# Antibody Fv variants against an OmpR/PhoB-type domain-containing protein

The target was an OmpR/PhoB-type domain-containing protein from Actinomycetes.

Target sequence: MLTAFHSGSSFAMSEPLGTSRLTSFLTYLRDVAAPQSTQVLDLDPSDVLATPSATVQLSPAEGKALRALSTRRSTIVPRPELMRLAGEDPRDLVQALQKRFREVGSGAQILKVPHMGFRLVGEVRLKSNP

Starting Fv, with VH and VL each numbered sequentially: VH: QVQLQESGPGLVKPSETLSLTCTVSGFSFSRINIHWVRQAPGKGLEWLGVIIFTGSTYYNTPFTSRLTISVDTSKNQFSLKLSSVTAADTAVYYCARTGGSPALHWGQGTLVTVSS VL: EIVLTQSPDFQSVTPKEKVTITCRASQSVGSFLHWYQQKPDQSPKLLIKHATTLASGIPSRFSGSGSGTDFTLTINSLEAEDAATYYCQQAYSSPLTFGQGTKLEIK

This is the structural model for those sequences.
Amino acid sequence: MLTAFHSGSSFAMSEPLGTSRLTSFLTYLRDVAAPQSTQVLDLDPSDVLATPSATVQLSPAEGKALRALSTRRSTIVPRPELMRLAGEDPRDLVQALQKRFREVGSGAQILKVPHMGFRLVGEVRLKSNP
Amino acid sequence: QVQLQESGPGLVKPSETLSLTCTVSGFSFSRINIHWVRQAPGKGLEWLGVIIFTGSTYYNTPFTSRLTISVDTSKNQFSLKLSSVTAADTAVYYCARTGGSPALHWGQGTLVTVSS
Amino acid sequence: EIVLTQSPDFQSVTPKEKVTITCRASQSVGSFLHWYQQKPDQSPKLLIKHATTLASGIPSRFSGSGSGTDFTLTINSLEAEDAATYYCQQAYSSPLTFGQGTKLEIK
């Protein structure tokens, strides 16, 4: 069953749509409707990302971005907020994080939600210091 | 170069607990994950589980009730305990690491025979 | 759980011939598939990581291809020392799983 389980922050089609916006929205619906199985990611306090398969060190900006995307209260992190938190262009940061997920053997994804921001598909456990 | 060496008793009686140690040397100890994999004589590879450097553990489904993987960081030692063993648990047991690389780097393996 | 099915289970081959081993996953693993070589009484050794990347020190006669569900290990011009059992392994989803193995022998 492919469903959009993001009930707290569901994307809504109440906004005016041009051809470009409709294409972007349809791309988003396609990506949300086709989830992939993913390993749970651990992110430790030193910004080391881990799965059973591998580990990789994130940059400070990558770590801040992933923590913002991982909050359970936020389905979509707006582009300006991500830029403010991480201090870098969100497009480059998301691309870097996607590469990190592949490096650790995770199918997690960060989806661009047209005109709204970015959303993590996957689970990240934020580890605390002992 | 990081090196892995398995150790433990070569013989374990049925119904008892198999206990193995994987000693990590030749350092870089931080940020590695330790997997356990076994191979029954003449058979293929069977993944048992992993402890990742954060302390999280994952076990293969058939073993969730019998298998414990743990670490003693003060000794750079990882442990495997498999309870209630039978002859079907006779195998070469490997520890293997990931970390920095997504692929397994294997220890030498140690044969454990379950026999009366 | 992702099941990996290798083909063939066994193959007897003449030196210098090209050998192809396949690995099929029960669901997509992307490129998170590794190949290992195991000679008798030895630990497995990494050959190919991430479906296509040759591991350090592995001869160029080995190559890997594929993504998603269908993967291939190729040995171009088989050498006598390549007689071994070959395993694919997926690193996409826990539990991590291996194929059942492909044993190559020299005629």
């Amino acid at each position: 069953m492919l469903t959009a389980f993001h009930s707290g922050s569901s994307f809504a089609m109440s906004e005016p749509l041009g051809t470009s916006r409709l294409t972007s929205f349809l791309t988003y619906l396609r990506d949300v409707a086709a989830p992939q199985s993913t390993q749970v990611l651990d992110l430790d306090p030193s910004d080391v990302l881990a799965t059973p398969s591998a580990t990789v060190q994130l940059s400070p900006a990558e770590g801040k971005a992933l923590r913002a995307l991982s909050t359970r209260r936020s389905t979509i992190v707006p582009r300006p907020e991500l830029m403010r938190l991480a201090g870098e262009d969100p497009r480059d940061l998301v691309q870097a994080l996607q590469k990190r997920f592949r490096e650790v053997g995770s199918g997690a994804q960060i989806l661009k939600v047209p005109h709204m921001g970015f959303r993590l598909v996957g689970e990240v456990r934020l580890k605390s210091n002992p | 170069q990081v090196q892995l060496q398995e150790s433990g008793p070569g013989l374990v009686k049925p119904s008892e607990t198999l206990s193995l140690t994987c000693t990590v040397s030749g350092f870089s100890f931080s940020r590695i994950n330790i997997h356990w994999v076994r191979q029954a004589p003449g058979k293929g590879l069977e993944w048992l589980g992993v402890i990742i450097f954060t302390g999280s553990t994952y076990y293969n489904t058939p073993f969730t009730s019998r298998l414990t993987i743990s670490v003693d960081t003060s000794k750079n030692q990882f442990s495997l305990k498999l309870s209630s063993v039978t002859a079907a648990d006779t195998a070469v047991y490997y520890c293997a690491r990931t970390g920095g690389s997504p692929a397994l780097h294997w220890g030498q393996g140690t044969l454990v025979t379950v026999s009366s | 759980e992702i099941v990996l099915t290798q083909s063939p289970d066994f193959q007897s081959v003449t030196p210098k011939e090209k050998v192809t081993i396949t690995c099929r996953a029960s669901q997509s693993v992307g490129s998170f598939l590794h190949w290992y070589q195991q000679k008798p009484d030895q630990s497995p050794k990494l050959l190919i990581k991430h479906a296509t990347t040759l591991a350090s020190g592995i001869p160029s006669r080995f190559s890997g291809s594929g993504s998603g569900t269908d993967f291939t290990l190729t040995i171009n011009s088989l050498e006598a020392e390549d007689a071994a059992t070959y395993y694919c392994q997926q690193a996409y989803s826990s539990p991590l799983t291996f194929g059942q193995g492909t044993k190559l022998e020299i005629k």

All structures and outcomes described here were computed, and none was measured experimentally.

## 1. VL Ser93Gly

The swap VL Ser93Gly, in CDR-L3, left predicted binding essentially unchanged. Serine had only grazed target Ser37 and Gln39, and glycine still brushed the latter, while VH Tyr58 gained a hydrogen bond to the target Val40 backbone. The serine side chain appeared to contribute little, and the starting design remained the reference.

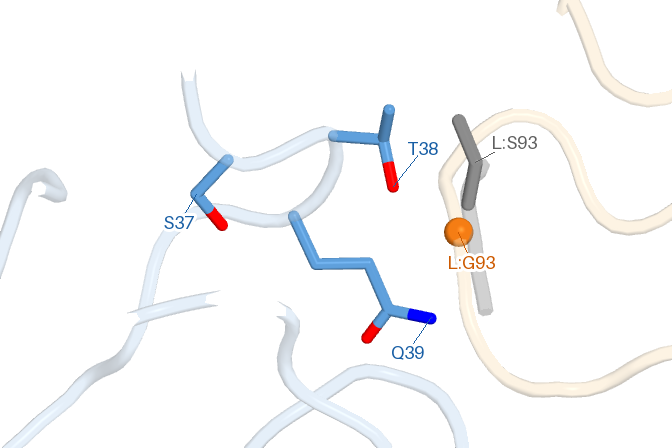
VL Ser93Gly beside target Ser37, Thr38 and Gln39, with the old side chain in gray, the new residue in orange and the target in blue. The close-ups each come from a single predicted structure, whose polar contacts are dashed; the description keeps to bonds found in a majority of the models.

## 2. VH Thr54Tyr

With VH Thr54Tyr in CDR-H2, the Fv was predicted to bind far worse. Threonine had hydrogen-bonded to target Asp42 and rested against both that residue and target Lys127. The variant could not be placed reliably, so crowding by the much larger ring was only a possible explanation. The swap was dropped.

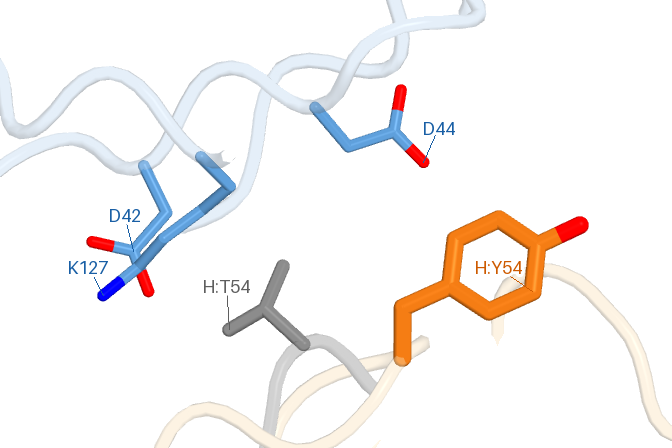
VH Thr54Tyr with target Asp42, Asp44 and Lys127.

## 3. VH Phe53Pro/VL Phe32His

The pair VH Phe53Pro/VL Phe32His was predicted to boost binding greatly and became the reference. In CDR-H2, phenylalanine had covered target Val48, Ala50 and Thr55, of which proline touched only Thr55. In CDR-L1, histidine lay against target Arg102 and Gly105, as the previous ring had.

Nearby, VH Asn33 gained contact with target Ala54 and a hydrogen bond to target Thr55, and VH Arg31 moved from target Val48 to Gln57. VH His35 and VH Thr98 lost their hydrogen bonds to the target Pro52 backbone. A compact, rigid proline may have let the VH loops settle more favorably, but neither swap was tested alone, so neither could take the credit.

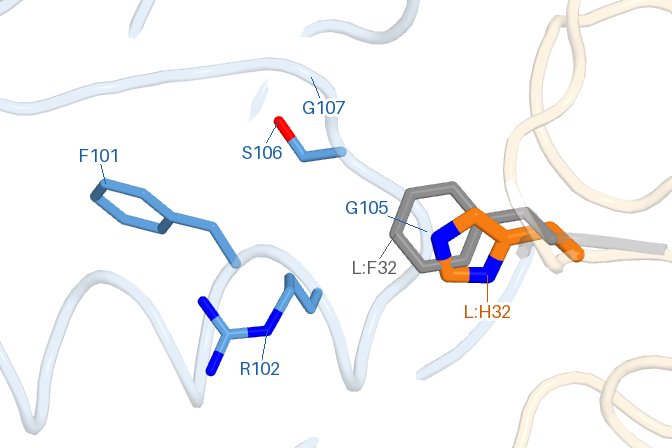
VL Phe32His with target Arg102, Gly105 and neighboring residues.

## 4. VH Tyr58Pro/VH Gly99Tyr

The variant VH Tyr58Pro/VH Gly99Tyr underperformed severely in silico and was discarded. In the reference, VH Tyr58 of CDR-H2 leaned on target Pro52 and hydrogen-bonded to target Arg125, while VH Gly99 of CDR-H3 shared a backbone hydrogen bond with target Thr55. No dependable model of the new complex emerged. Proline could replace neither the aromatic ring nor its hydroxyl, although this round did not separate the two swaps.

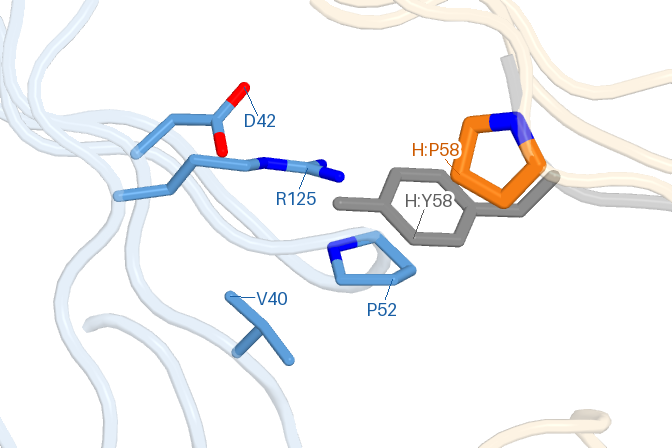
VH Tyr58Pro, laid onto the earlier design's pose, with target Val40, Asp42, Pro52 and Arg125.

## 5. VH Ile52Thr

VH Ile52Thr, in CDR-H2, was expected to leave affinity about the same. Isoleucine had contacted target Asp42, Ala50 and Thr51, of which the smaller threonine kept only Ala50. VH Thr54 traded target Lys127 for Asp44, VH Arg31 regained target Val48, and the VL Ala91 backbone gained a hydrogen bond to target Gln39. These adjustments may have offset the lost packing. The reference kept isoleucine.

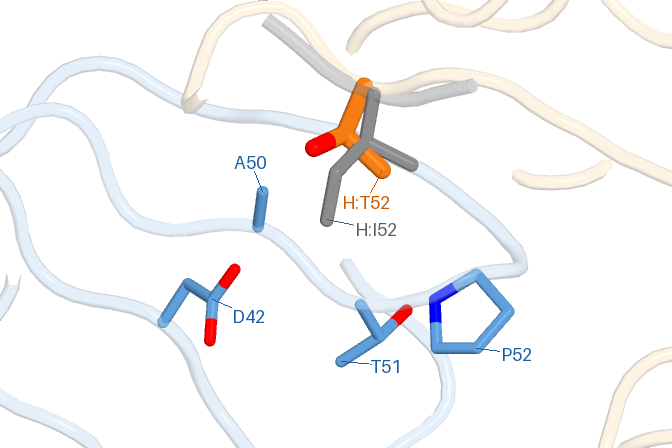
VH Ile52Thr with target Asp42, Ala50, Thr51 and Pro52.

## 6. VH Ile52Thr/VH Pro53Tyr

Together, VH Ile52Thr/VH Pro53Tyr were predicted to destabilize the complex strongly, and neither was retained. Threonine made only glancing contacts, whereas tyrosine hydrogen-bonded to target Asp44 and spread across target Ala50, Thr55 and Pro130. VH Arg31 formed a salt bridge with target Asp44 but left target Gln57 for Val48, and VH Asn33 lost target Ala54 and Thr55.

Because the threonine had been neutral alone, tyrosine was the likelier cause. Its ring seemed to undo much of the rearrangement seen in round 3, at a cost its new contacts did not repay.

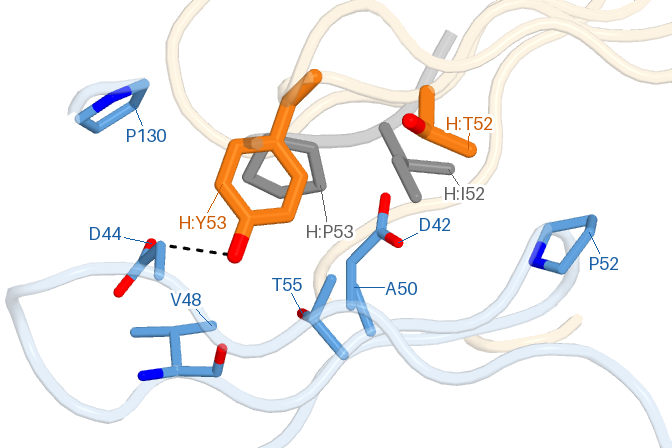
VH Ile52Thr/VH Pro53Tyr with target residues including Asp42, Asp44, Ala50, Thr55 and Pro130.

## 7. VL Tyr92Asn

VL Tyr92Asn performed on a par with the reference in silico and was not carried forward. Both residues at this CDR-L3 position hydrogen-bonded to target Gln39 through the backbone, and VL Ala91 gained a similar bond. An interaction made by the main chain probably explained the tolerance for such a different side chain.

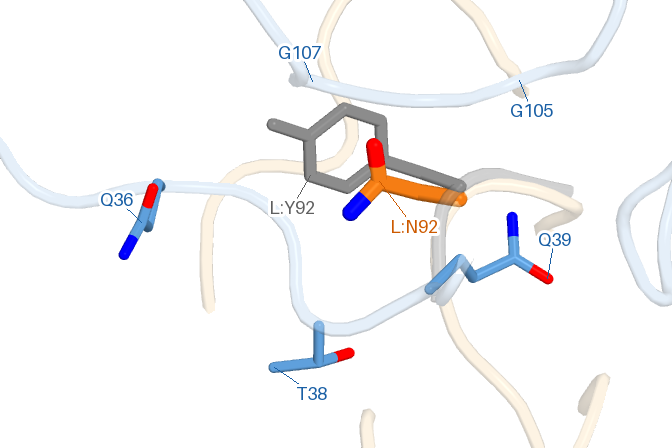
VL Tyr92Asn with target Gln39, Gly107 and nearby residues.

## 8. VH Thr54Asn/VL Leu96Thr

The combination VH Thr54Asn/VL Leu96Thr was expected to reduce affinity sharply, so the reference stood. VH Thr54 had engaged target Asp42 and Lys127, whereas VL Leu96, in CDR-L3, had only skimmed target Gln39, Pro52 and Ser53. The variant gave no trustworthy binding geometry. Asparagine can form hydrogen bonds but lacks threonine's beta-branched shape, which may have mattered, though the VL swap could also have been responsible.

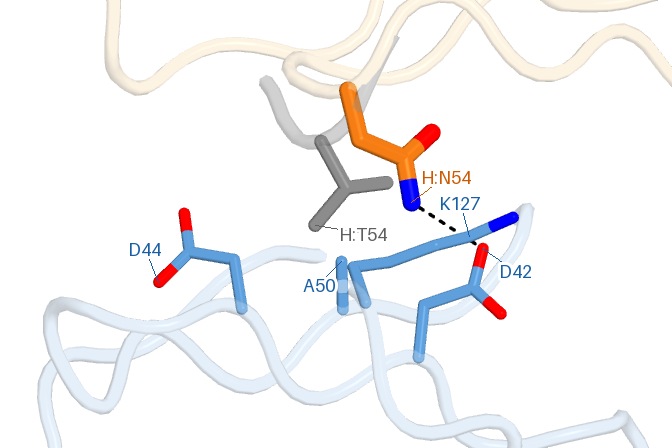
VH Thr54Asn with target Asp42, Asp44, Ala50 and Lys127.

## 9. VH Thr54Tyr

VH Thr54Tyr, this time applied to the round 3 reference, was predicted to diminish binding greatly and was rejected. The ring lay against target Asp44, Pro45, Lys127 and Pro130, but threonine's hydrogen bond to target Asp42 was gone. VH Ser56 also lost its bond to target Arg125, and VH Asn33 lost target Ala54 and Thr55. Despite new backbone-mediated bonds elsewhere, the added bulk apparently disrupted a more valuable polar network.

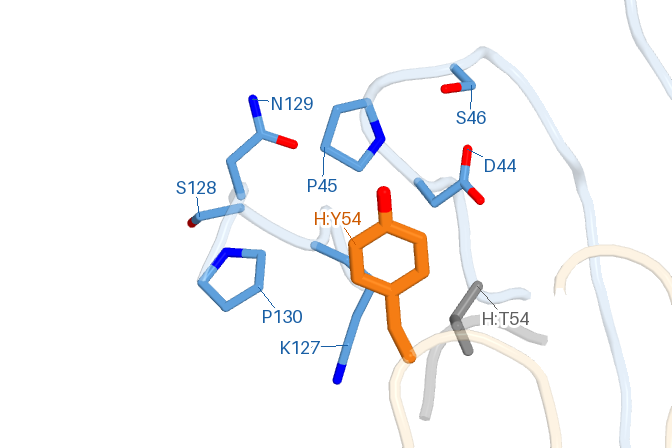
VH Thr54Tyr with target residues including Asp44, Pro45, Lys127 and Pro130.

## 10. VH Pro53Glu

The Fv carrying VH Pro53Glu was predicted to bind much worse and was set aside. Proline had sat against target Thr55, and the variant's contacts could not be modelled with confidence. Glutamate may have loosened CDR-H2 and brought a negative charge too near target Asp42 and Asp44.

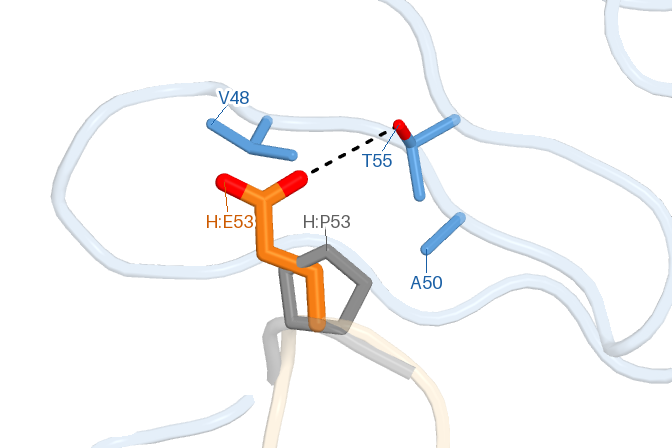
VH Pro53Glu with target Val48, Ala50 and Thr55.

## 11. VH Val50Ser

VH Val50Ser, in CDR-H2, was predicted to destabilize the complex substantially, so valine stayed. Its nonpolar contact with target Pro52 gave way to a hydrogen bond from serine to that residue's backbone. VH His35 and VH Thr98 gained contacts, but VH Gly99 and VH Gly100 lost their backbone bonds with target Thr55, and VH Pro102 lost target Ser53. Hydrophobic support for target Pro52 seemed to help keep CDR-H3 aligned.

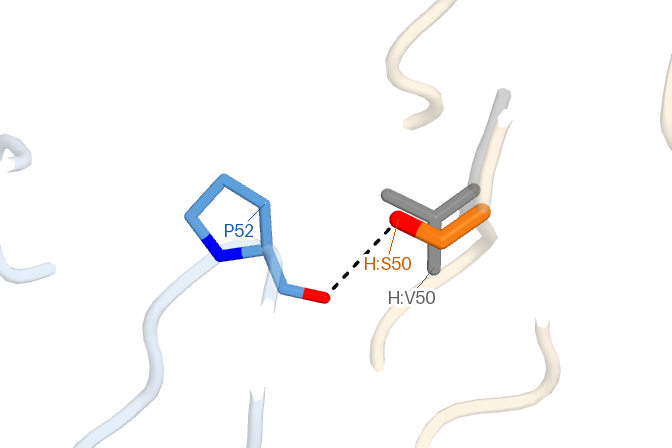
VH Val50Ser with target Pro52.

## 12. VH Gly99Trp/VL His32Glu

For VH Gly99Trp/VL His32Glu, predicted binding hardly moved, and the reference was unchanged. Tryptophan replaced glycine's backbone bond to target Thr55 with packing. Glutamate kept histidine's contact with target Gly105 but lost target Arg102, despite their opposite charges.

Gains elsewhere included a backbone bond between VH Ser101 and target Glu103, while VH Arg31 lost target Gln57 and VH Ser56 lost target Arg125. The effects may have cancelled, and a large residue at VH position 99 was tolerated at least in this pairing.

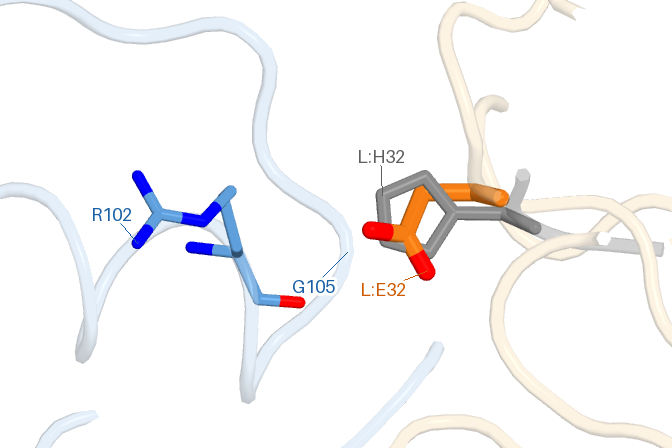
VL His32Glu with target Arg102 and Gly105.

## 13. VH Tyr58Val

The single swap VH Tyr58Val underperformed by a wide margin in silico and was not kept. Tyrosine had bridged target Pro52 and Arg125. The variant's placement was uncertain, but valine lacks both the reach and the hydroxyl for that role. This suggested that losing the tyrosine could also have been enough to explain round 4.

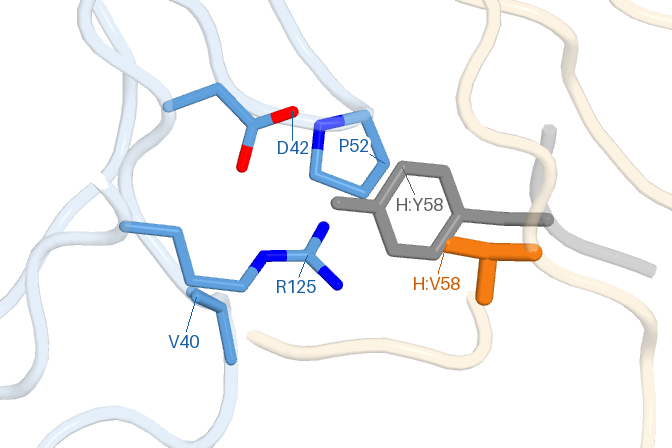
VH Tyr58Val with target Val40, Asp42, Pro52 and Arg125.

## 14. VH Pro102Gln

VH Pro102Gln, in CDR-H3, was expected to enhance affinity and became the reference. Proline had rested against target Ser53 and Ala54, whereas glutamine hydrogen-bonded to the backbone of target Arg102 and Glu103. The longer, amide-tipped side chain apparently tied the loop to this helical part of the target, outweighing the packing it gave up.

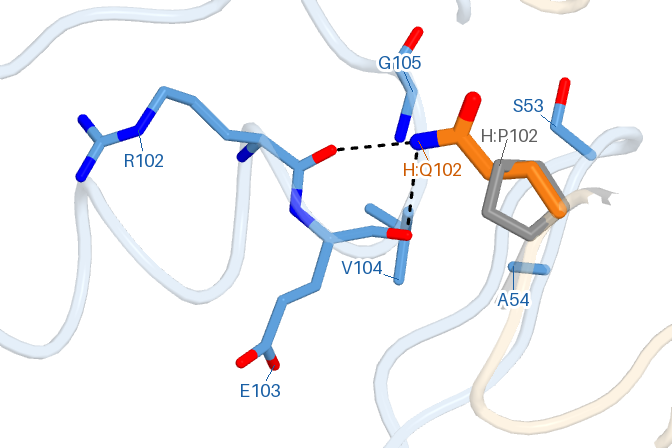
VH Pro102Gln with target residues including Ser53, Ala54, Arg102 and Glu103.

## Final design and predicted preferences

The best design carried VH Phe53Pro/VH Pro102Gln/VL Phe32His. It was predicted to bind far better than the starting Fv, and its interface was modelled with confidence.

Final Fv: VH: QVQLQESGPGLVKPSETLSLTCTVSGFSFSRINIHWVRQAPGKGLEWLGVIIPTGSTYYNTPFTSRLTISVDTSKNQFSLKLSSVTAADTAVYYCARTGGSQALHWGQGTLVTVSS VL: EIVLTQSPDFQSVTPKEKVTITCRASQSVGSHLHWYQQKPDQSPKLLIKHATTLASGIPSRFSGSGSGTDFTLTINSLEAEDAATYYCQQAYSSPLTFGQGTKLEIK

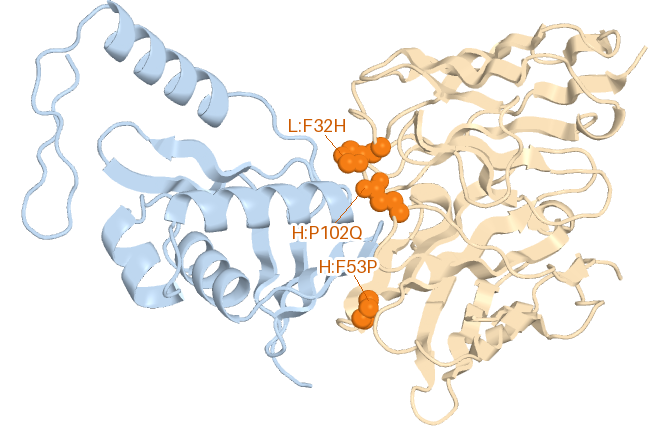
The whole final complex, with the target in pale blue, the binder in pale orange and the side chains that differ from the start as orange spheres.

The predictions favored a binder anchored by CDR-H2. Target Pro52 was best served by nonpolar VH Val50 and aromatic VH Tyr58, which also hydrogen-bonded to target Arg125. Small hydroxyl side chains at VH Thr54 and VH Ser56 suited the charged patch of target Asp42, Arg125 and Lys127. Compact proline was preferred at VH position 53, in a design that also carried VL His32.

Around this core, the favored design used VH Asn33 and the CDR-H3 backbone to hydrogen-bond with target Thr55, and VH Arg31 to engage target Gln57. A glutamine amide at VH position 102 reached the backbone of the target helix. CDR-L3 bonded to target Gln39 through its main chain, and the swaps tried at VL positions 92 and 93, like threonine at VH position 52, made little difference.

The predictions argued against tyrosine or glutamate at VH position 53, a bulky ring at VH position 54, serine at VH position 50 and removal of VH Tyr58. New contacts were generally not favored when they came at the expense of the hydrogen-bond network around target Thr55.